User: The target is a head decoration protein from Aquaspirillaceae. Where does this 63-residue minibinder sit on it?

Target: MTYKSQQNRIAFAGQISKAGESLARATGEQNVGTTPVVAGRFVALAAAGIKELSAVTDVLAGVVVRSPVQDSYSPDEYLSVGKIGHGDGIWVELEGAAARGDKVHVRAVAQAGKPAGKVLAAEVTDKTVPTDLYIINVAAGLAEIGRL

Starting binder: GEKIYKVLVLVIYKDGTEKTVEAPVVDNEFTLEEDPNAVLQIAFAYDKNGKPIEPPNHIIYDN

The predicted pose of the binder on its target:
Amino acid sequence: MTYKSQQNRIAFAGQISKAGESLARATGEQNVGTTPVVAGRFVALAAAGIKELSAVTDVLAGVVVRSPVQDSYSPDEYLSVGKIGHGDGIWVELEGAAARGDKVHVRAVAQAGKPAGKVLAAEVTDKTVPTDLYIINVAAGLAEIGRL
Amino acid sequence: GEKIYKVLVLVIYKDGTEKTVEAPVVDNEFTLEEDPNAVLQIAFAYDKNGKPIEPPNHIIYDN
């Protein structure tokens, strides 16, 4: 049984904006770290789940997808993590200025007022991980990102 | 496992629009109504305190 959404589009952290072939590969995960993770931020792969990014050597596991009732996931909580393939788009939290076409960097090491998992349009030495993703749009402190 | 109190389903369409629907829960089981126009549905099961009780279930469509 199908019905149409009546919701106006508003960009929000962790919102899937385009669902190509590969973004359908979102997976159910558990926060097995010691700190919360947040919708619209990248997370790191851990041995039995995901965790907050904390090092430039962490492997990016994907972006926390929004859920209907919460945007922050404490240790041991379950969440959806989206992987970004060709044709996919997702809105993520943005640190600083960015423009369409900028290469995405992910903050892996937090600094004061600059949480891990946000995206940036530029490298910060020893703090960010480069990606093959690009900025598609910017709105309200968020970036829509995708793979070319 | 744990007792299911509520199931919410995030339904995502090809153009990126979305909606949230509640799935019926009977006898600690829920029924997910498939949407043939969706590209992804994500089912979140919650306990009585509003906390997820298991990894969300994902249904992926070839649309």
């Amino acid at each position: 049984m199908t019905y149409k959404s009546q919701q106006n589009r508003i960009a929000f952290a962790g919102q899937i904006s385009k669902a190509g072939e590969s973004l359908a590969r979102a997976t159910g995960e558990q926060n097995v770290g010691t700190t919360p993770v947040v919708a619209g931020r990248f997370v790191a792969l851990a041995a039995a789940g995901i965790k907050e990014l904390s090092a430039v050597t962490d492997v990016l596991a994907g972006v926390v997808v929004r859920s209907p009732v919460q945007d922050s996931y404490s240790p041991d909580e379950y969440l959806s993590v989206g992987k970004i393939g060709h044709g996919d788009g997702i809105w993520v939290e943005l640190e600083g200025a960015a423009a369409r076409g900028d290469k995405v960097h992910v903050r892996a090491v937090a600094q004061a007022g600059k949480p891990a998992g946000k995206v940036l349009a530029a490298e910060v030495t020893d703090k960010t991980v480069p990606t093959d993703l690009y900025i598609i749009n910017v709105a309200a402190g968020l970036a829509e990102i995708g793979r070319l | 496992g744990e007792k299911i109190y509520k199931v919410l389903v995030l339904v995502i369409y090809k153009d990126g629009t979305e909606k949230t629907v509640e799935a019926p829960v009977v006898d600690n089981e829920f029924t997910l109504e498939e949407d043939p126009n969706a590209v992804l549905q994500i089912a979140f099961a919650y306990d009585k305190n509003g906390k997820p009780i298991e990894p969300p279930n994902h249904i992926i469509y070839d649309n």

Expert: It lies across the target's R66–Q70 loop and E77–S80 strand, reaching I16 and A24. All structures and outcomes here are computed predictions, not measurements.

User: What about I12Q, V21T, I42L and I60L? The isoleucines touch target I16, S80 and A24, respectively.

Expert: Computed binding goes down, with no reliable pose. Polar glutamine may suit target I16 poorly, but no change is isolated.

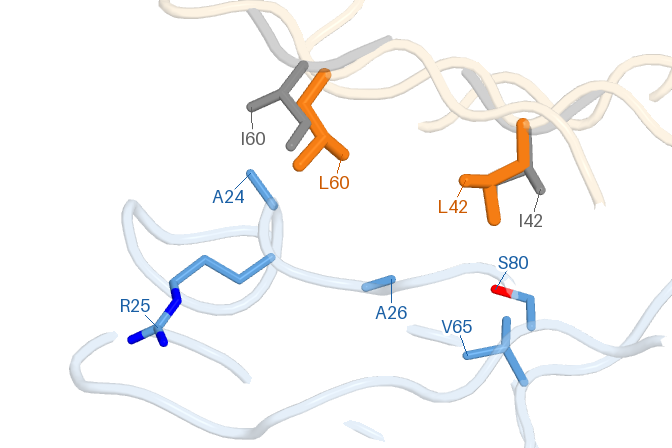
I60L and I42L overlaid on the earlier pose near target A24 and S80, with old side chains gray, new ones orange and target residues blue. Throughout, dashed lines are the polar contacts of just the one model drawn; the discussion ignores those that don't recur across predictions.

User: And K19S, T20A, E33M and Y46F? T20 meets target P68, and Y46 target V69.

Expert: This candidate is a poorer predicted binder. Its placement is uncertain; alanine may cover target P68 less well.

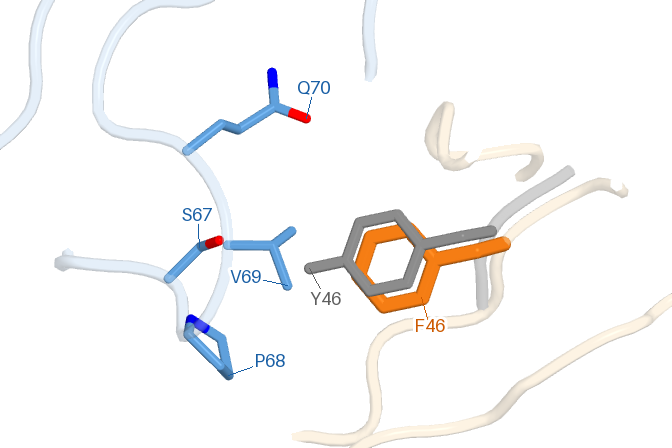
Y46F near target V69 and Q70.

User: L8T with L40V? L8 rests on target P68, while L40 grazes target I16, L23 and A24.

Expert: The pair is predicted to be harmful, leaving no dependable pose. Shortening both leucines may sacrifice nonpolar packing.

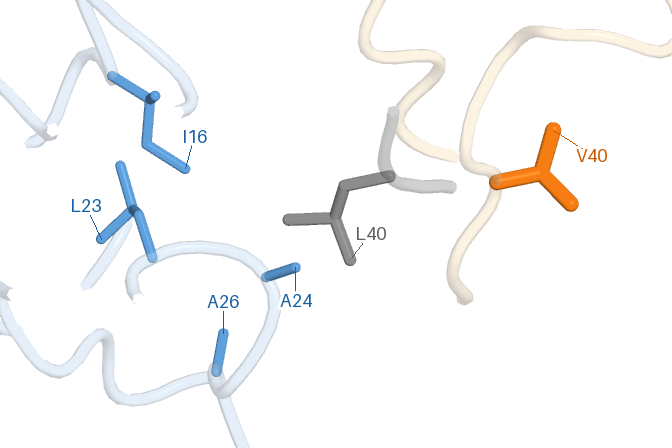
L40V overlaid on the earlier pose near target I16, L23 and A24.

User: How about E18D, T20V and P24E? E18 forms a salt bridge with target R66, and T20 touches target P68.

Expert: A predicted gain, and all three carry forward. Both contacts persist, and valine may suit the nonpolar proline ring better than threonine.

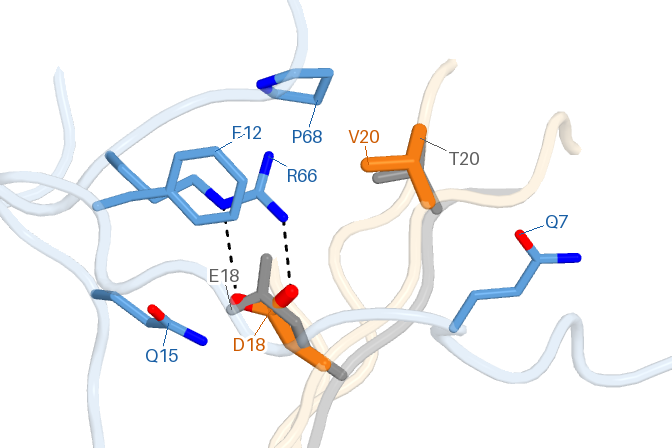
E18D and T20V near target R66 and P68.

User: L8N, K19R, F44N and K51R? L8 and F44 share target P68, and K51 pairs with target E77.

Expert: Computed binding goes down sharply against the best design so far. No trustworthy pose emerges, plausibly because asparagines replace the hydrophobic cover over target P68.

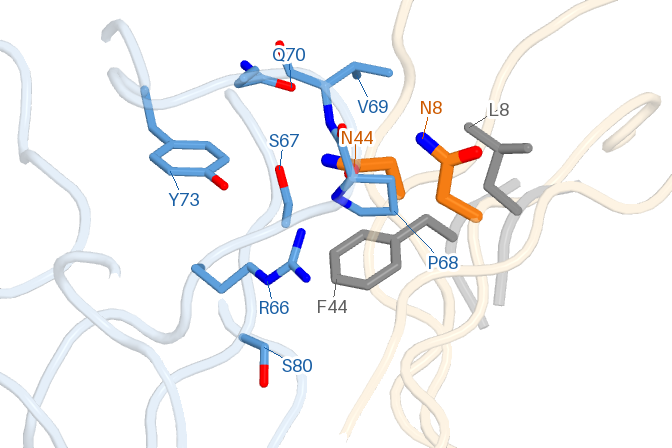
F44N and L8N overlaid on the earlier pose around target P68.

User: What of Y13I, D15N, V39T and P56Q? D15 grazes target S17, V39 meets target A19, and P56 lies against target Y78 and L79.

Expert: The predicted loss is large and the placement unresolved. Losing proline's rigidity and packing may contribute.

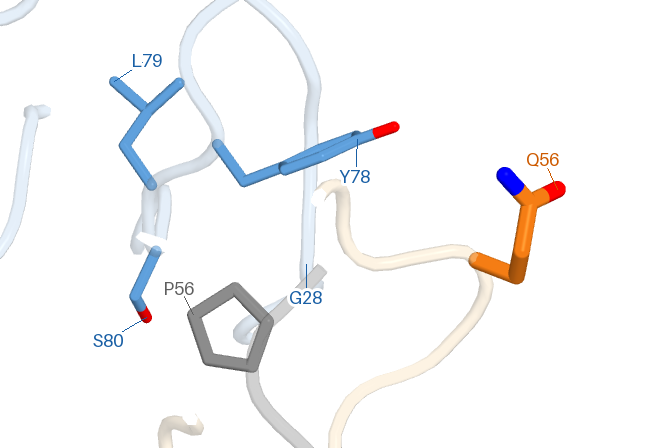
P56Q overlaid on the earlier pose near target Y78 and L79.

User: Y13W, V20I and I60L? V20 contacts target P68, and I60 target A24.

Expert: They are predicted to be harmless but no better, and are not kept. I20 adds target R66 and L60 adds target R25, so extra contacts need not help.

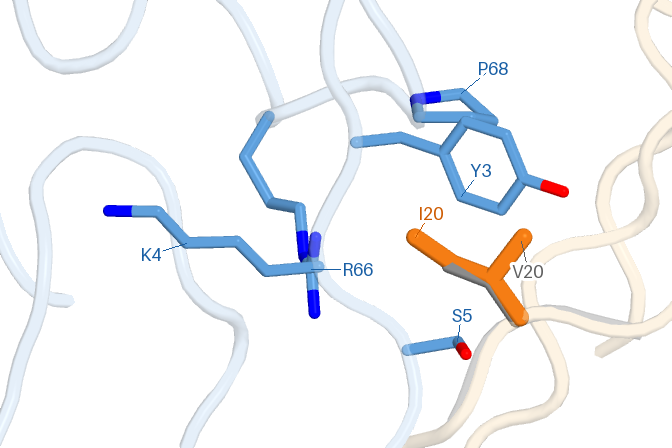
V20I near target R66 and P68.

User: And L8I with Y13E? Only L8 has a steady partner, target P68.

Expert: This is computed to be strongly unfavorable, with no clear pose. Isoleucine's branching may fit badly, or Y13 may support the binder's fold.

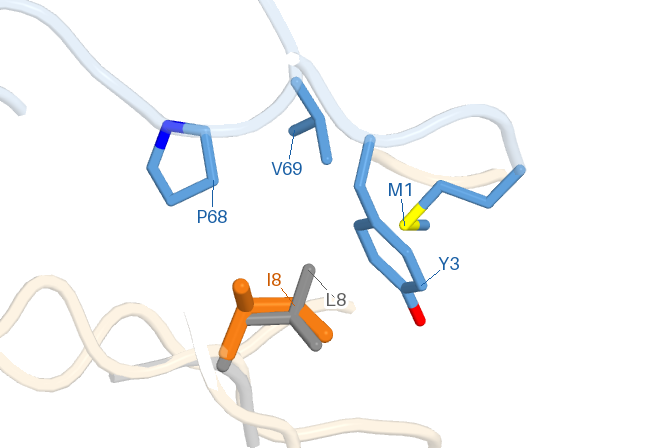
L8I near target Y3 and P68.

User: T17G and H58Y? H58 touches target A26 and T27 and hydrogen-bonds to target S80.

Expert: Computed binding goes down. The pose is uncertain, though tyrosine may be too bulky here.

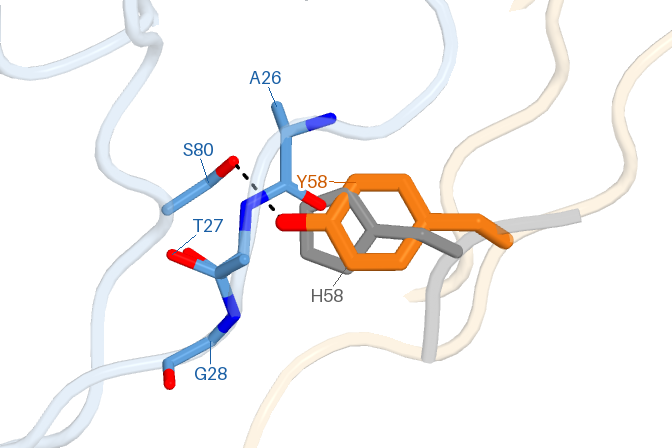
H58Y near target A26, T27 and S80.

User: What about D15Y and F44W? D15 brushes target S17, and F44 covers target S67 and P68.

Expert: The pair is predicted to be helpful and is kept. W44 also reaches target Y73, L79 and S80, while Y15 stays marginal, suggesting that the larger ring at 44 fills spare room. Binder E22 gains a hydrogen bond to target Y3.

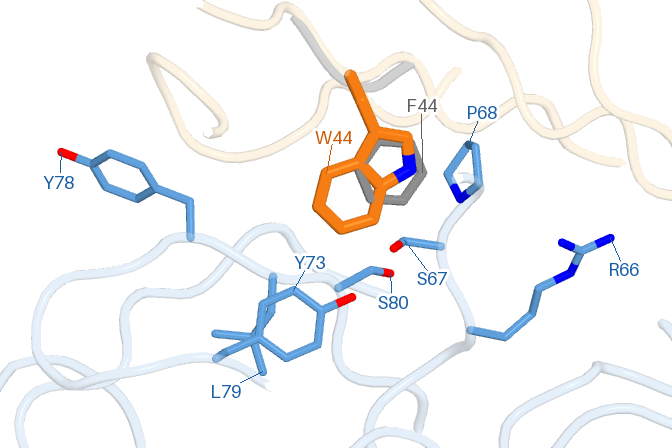
F44W among target P68, Y73, L79 and S80.

User: L40G, N57K, H58S and I60V? L40 skims target I16 and L23, H58 bonds to target S80, and I60 meets target A24.

Expert: Computed binding goes up, and all four stay. S58 hydrogen-bonds to the target A26 backbone and V60 touches target L23, though some contacts vanish, including binder E22's bond. Smaller side chains may let this strand settle better.

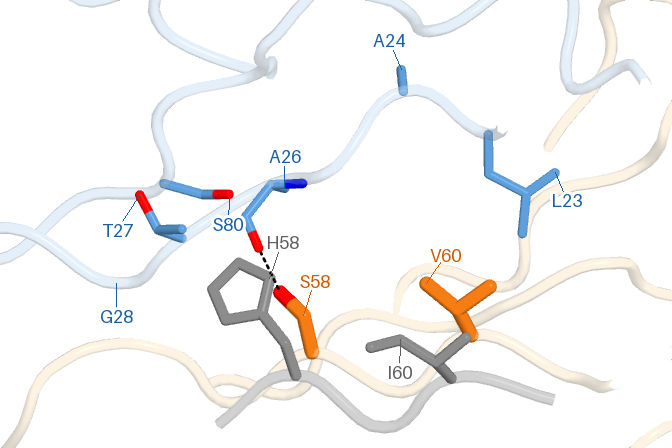
H58S and I60V near target L23, A24 and A26.

User: How do K3E, K6R, A45V and I53K fare? K6 touches target M1, and I53 grazes target Y78.

Expert: They make a better predicted binder and carry forward. R6 adds a hydrogen bond to the target M1 backbone. Elsewhere, binder K14, Y15 and T17 engage target A19, K18 and Q6, so the benefit may be spread out.

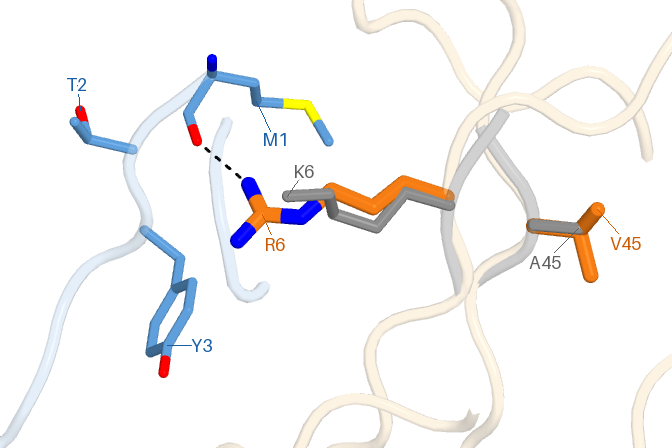
K6R and A45V, with target M1, T2 and Y3.

User: W44F, Y46F, K53P and V60I? W44 spans target P68, Y73 and L79, Y46 meets target M1 and V69, and V60 target A24 and R25.

Expert: A large predicted loss. F44 misses target Y73, L79 and S80, and the new contacts of binder K14, Y15 and T17 disappear. F46 keeps its partners, making the lost tryptophan a likelier cause.

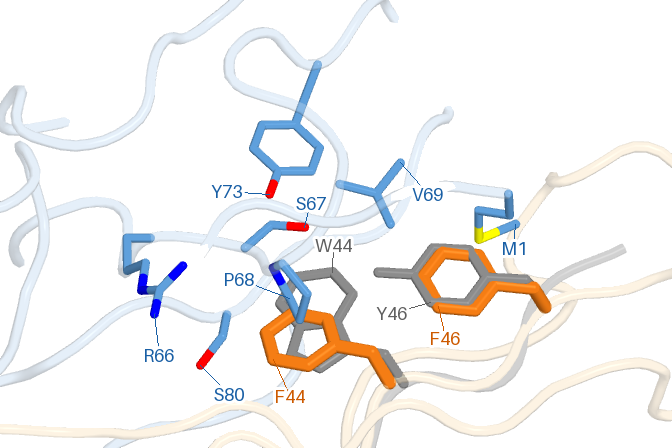
W44F and Y46F near target P68, V69 and Y73.

User: And K14E, V39K and K53I? K14 shares a backbone hydrogen bond with target A19; the others make only glancing contact.

Expert: These are computed to be unfavorable. K39 now rests on target A19, but E14 loses the backbone bond, perhaps because the loop shifts.

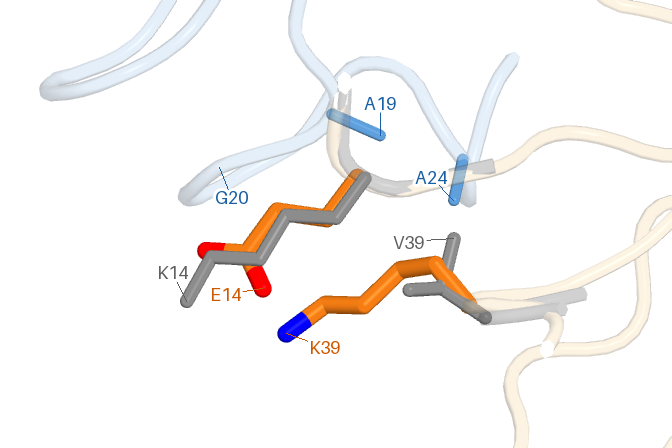
K14E and V39K near target A19.

User: Y5F, R6E, Y13F and I42E? Y5 and R6 hold target M1, while I42 skims target A26, V65 and S80.

Expert: The candidate is a poorer predicted binder. E42 hydrogen-bonds to target S80, but F5 leaves target M1 and E6 no longer bonds to its backbone, which may loosen that end.

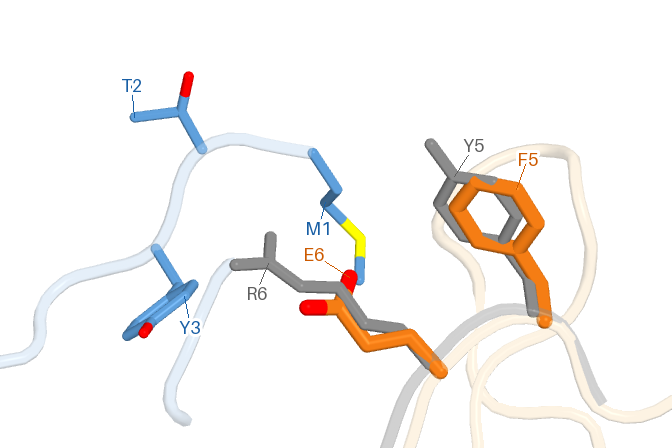
R6E and Y5F near target M1 and Y3.

User: What about Y5T, G16K, Y46E and K53Y? Both tyrosines touch target M1, Y46 also meets target V69, and G16 bonds backbone to backbone with target S17.

Expert: They are predicted to be very harmful, with no credible pose. Glutamate may suit those nonpolar partners poorly, and the loop may need glycine's flexibility.

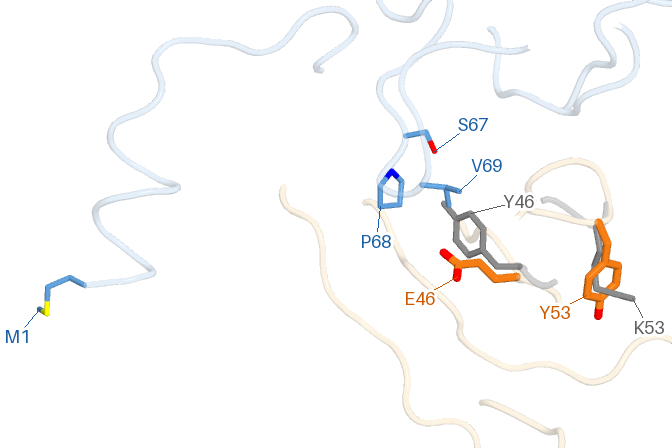
Y46E and K53Y, with target M1 and V69.

User: L10N, D18G, I42M and K51H? L10 leans on target R66, while D18 and K51 form salt bridges with target R66 and E77.

Expert: Computed binding goes down steeply. The binder adopts a different pose without either bridge, suggesting that they help orient it.

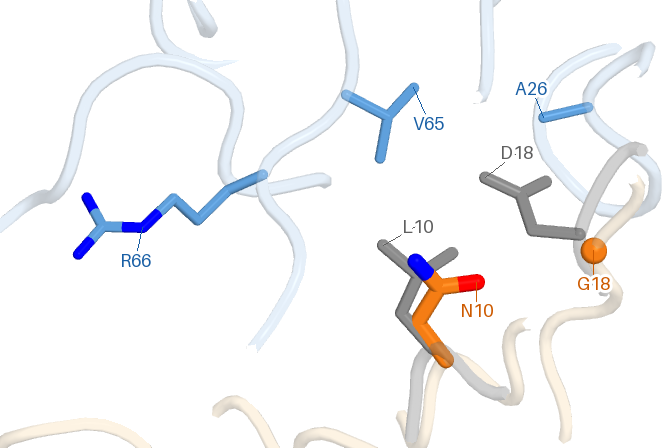
D18G and L10N near target A26, V65 and R66, with the old binder overlaid on the new pose.

User: Which design is best overall?

Expert: The candidate that added K3E, K6R, A45V and I53K, a far better predicted binder than the start, with a confidently modelled interface. It also carries D15Y, E18D, T20V, P24E, L40G, F44W, N57K, H58S and I60V.

Final binder: GEEIYRVLVLVIYKYGTDKVVEAEVVDNEFTLEEDPNAVGQIAWVYDKNGKPKEPPKSIVYDN

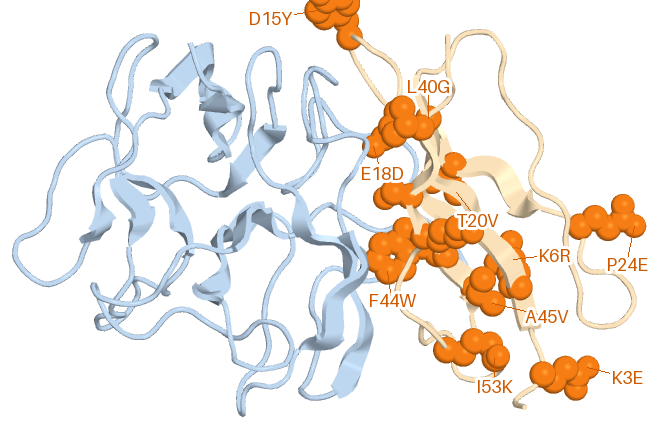
The final complex, with the target pale blue, the binder pale orange and side chains that differ from the start as orange spheres.

User: What does this target want from a binder?

Expert: The predictions favor hydrophobic cover over target P68 from binder L8, V20 and W44, with tryptophan extending to target Y73 and L79. Around this, binder Y5 and Y46 meet target M1, and binder P55 and P56 lie against target Y78.

They also favor an acid at binder position 18 for target R66, lysine at 51 for target E77, arginine at 6 for the target M1 backbone, and a small polar residue at 58 for the target A26 backbone. Binder K14 and G16 supply backbone bonds to target A19 and S17.

Since changes came in groups, individual roles remain inferences. Still, the predictions argue against polar replacements at binder positions 8 and 44, a smaller ring at 44, charge at 46, bulk at 58, and removing the salt bridges.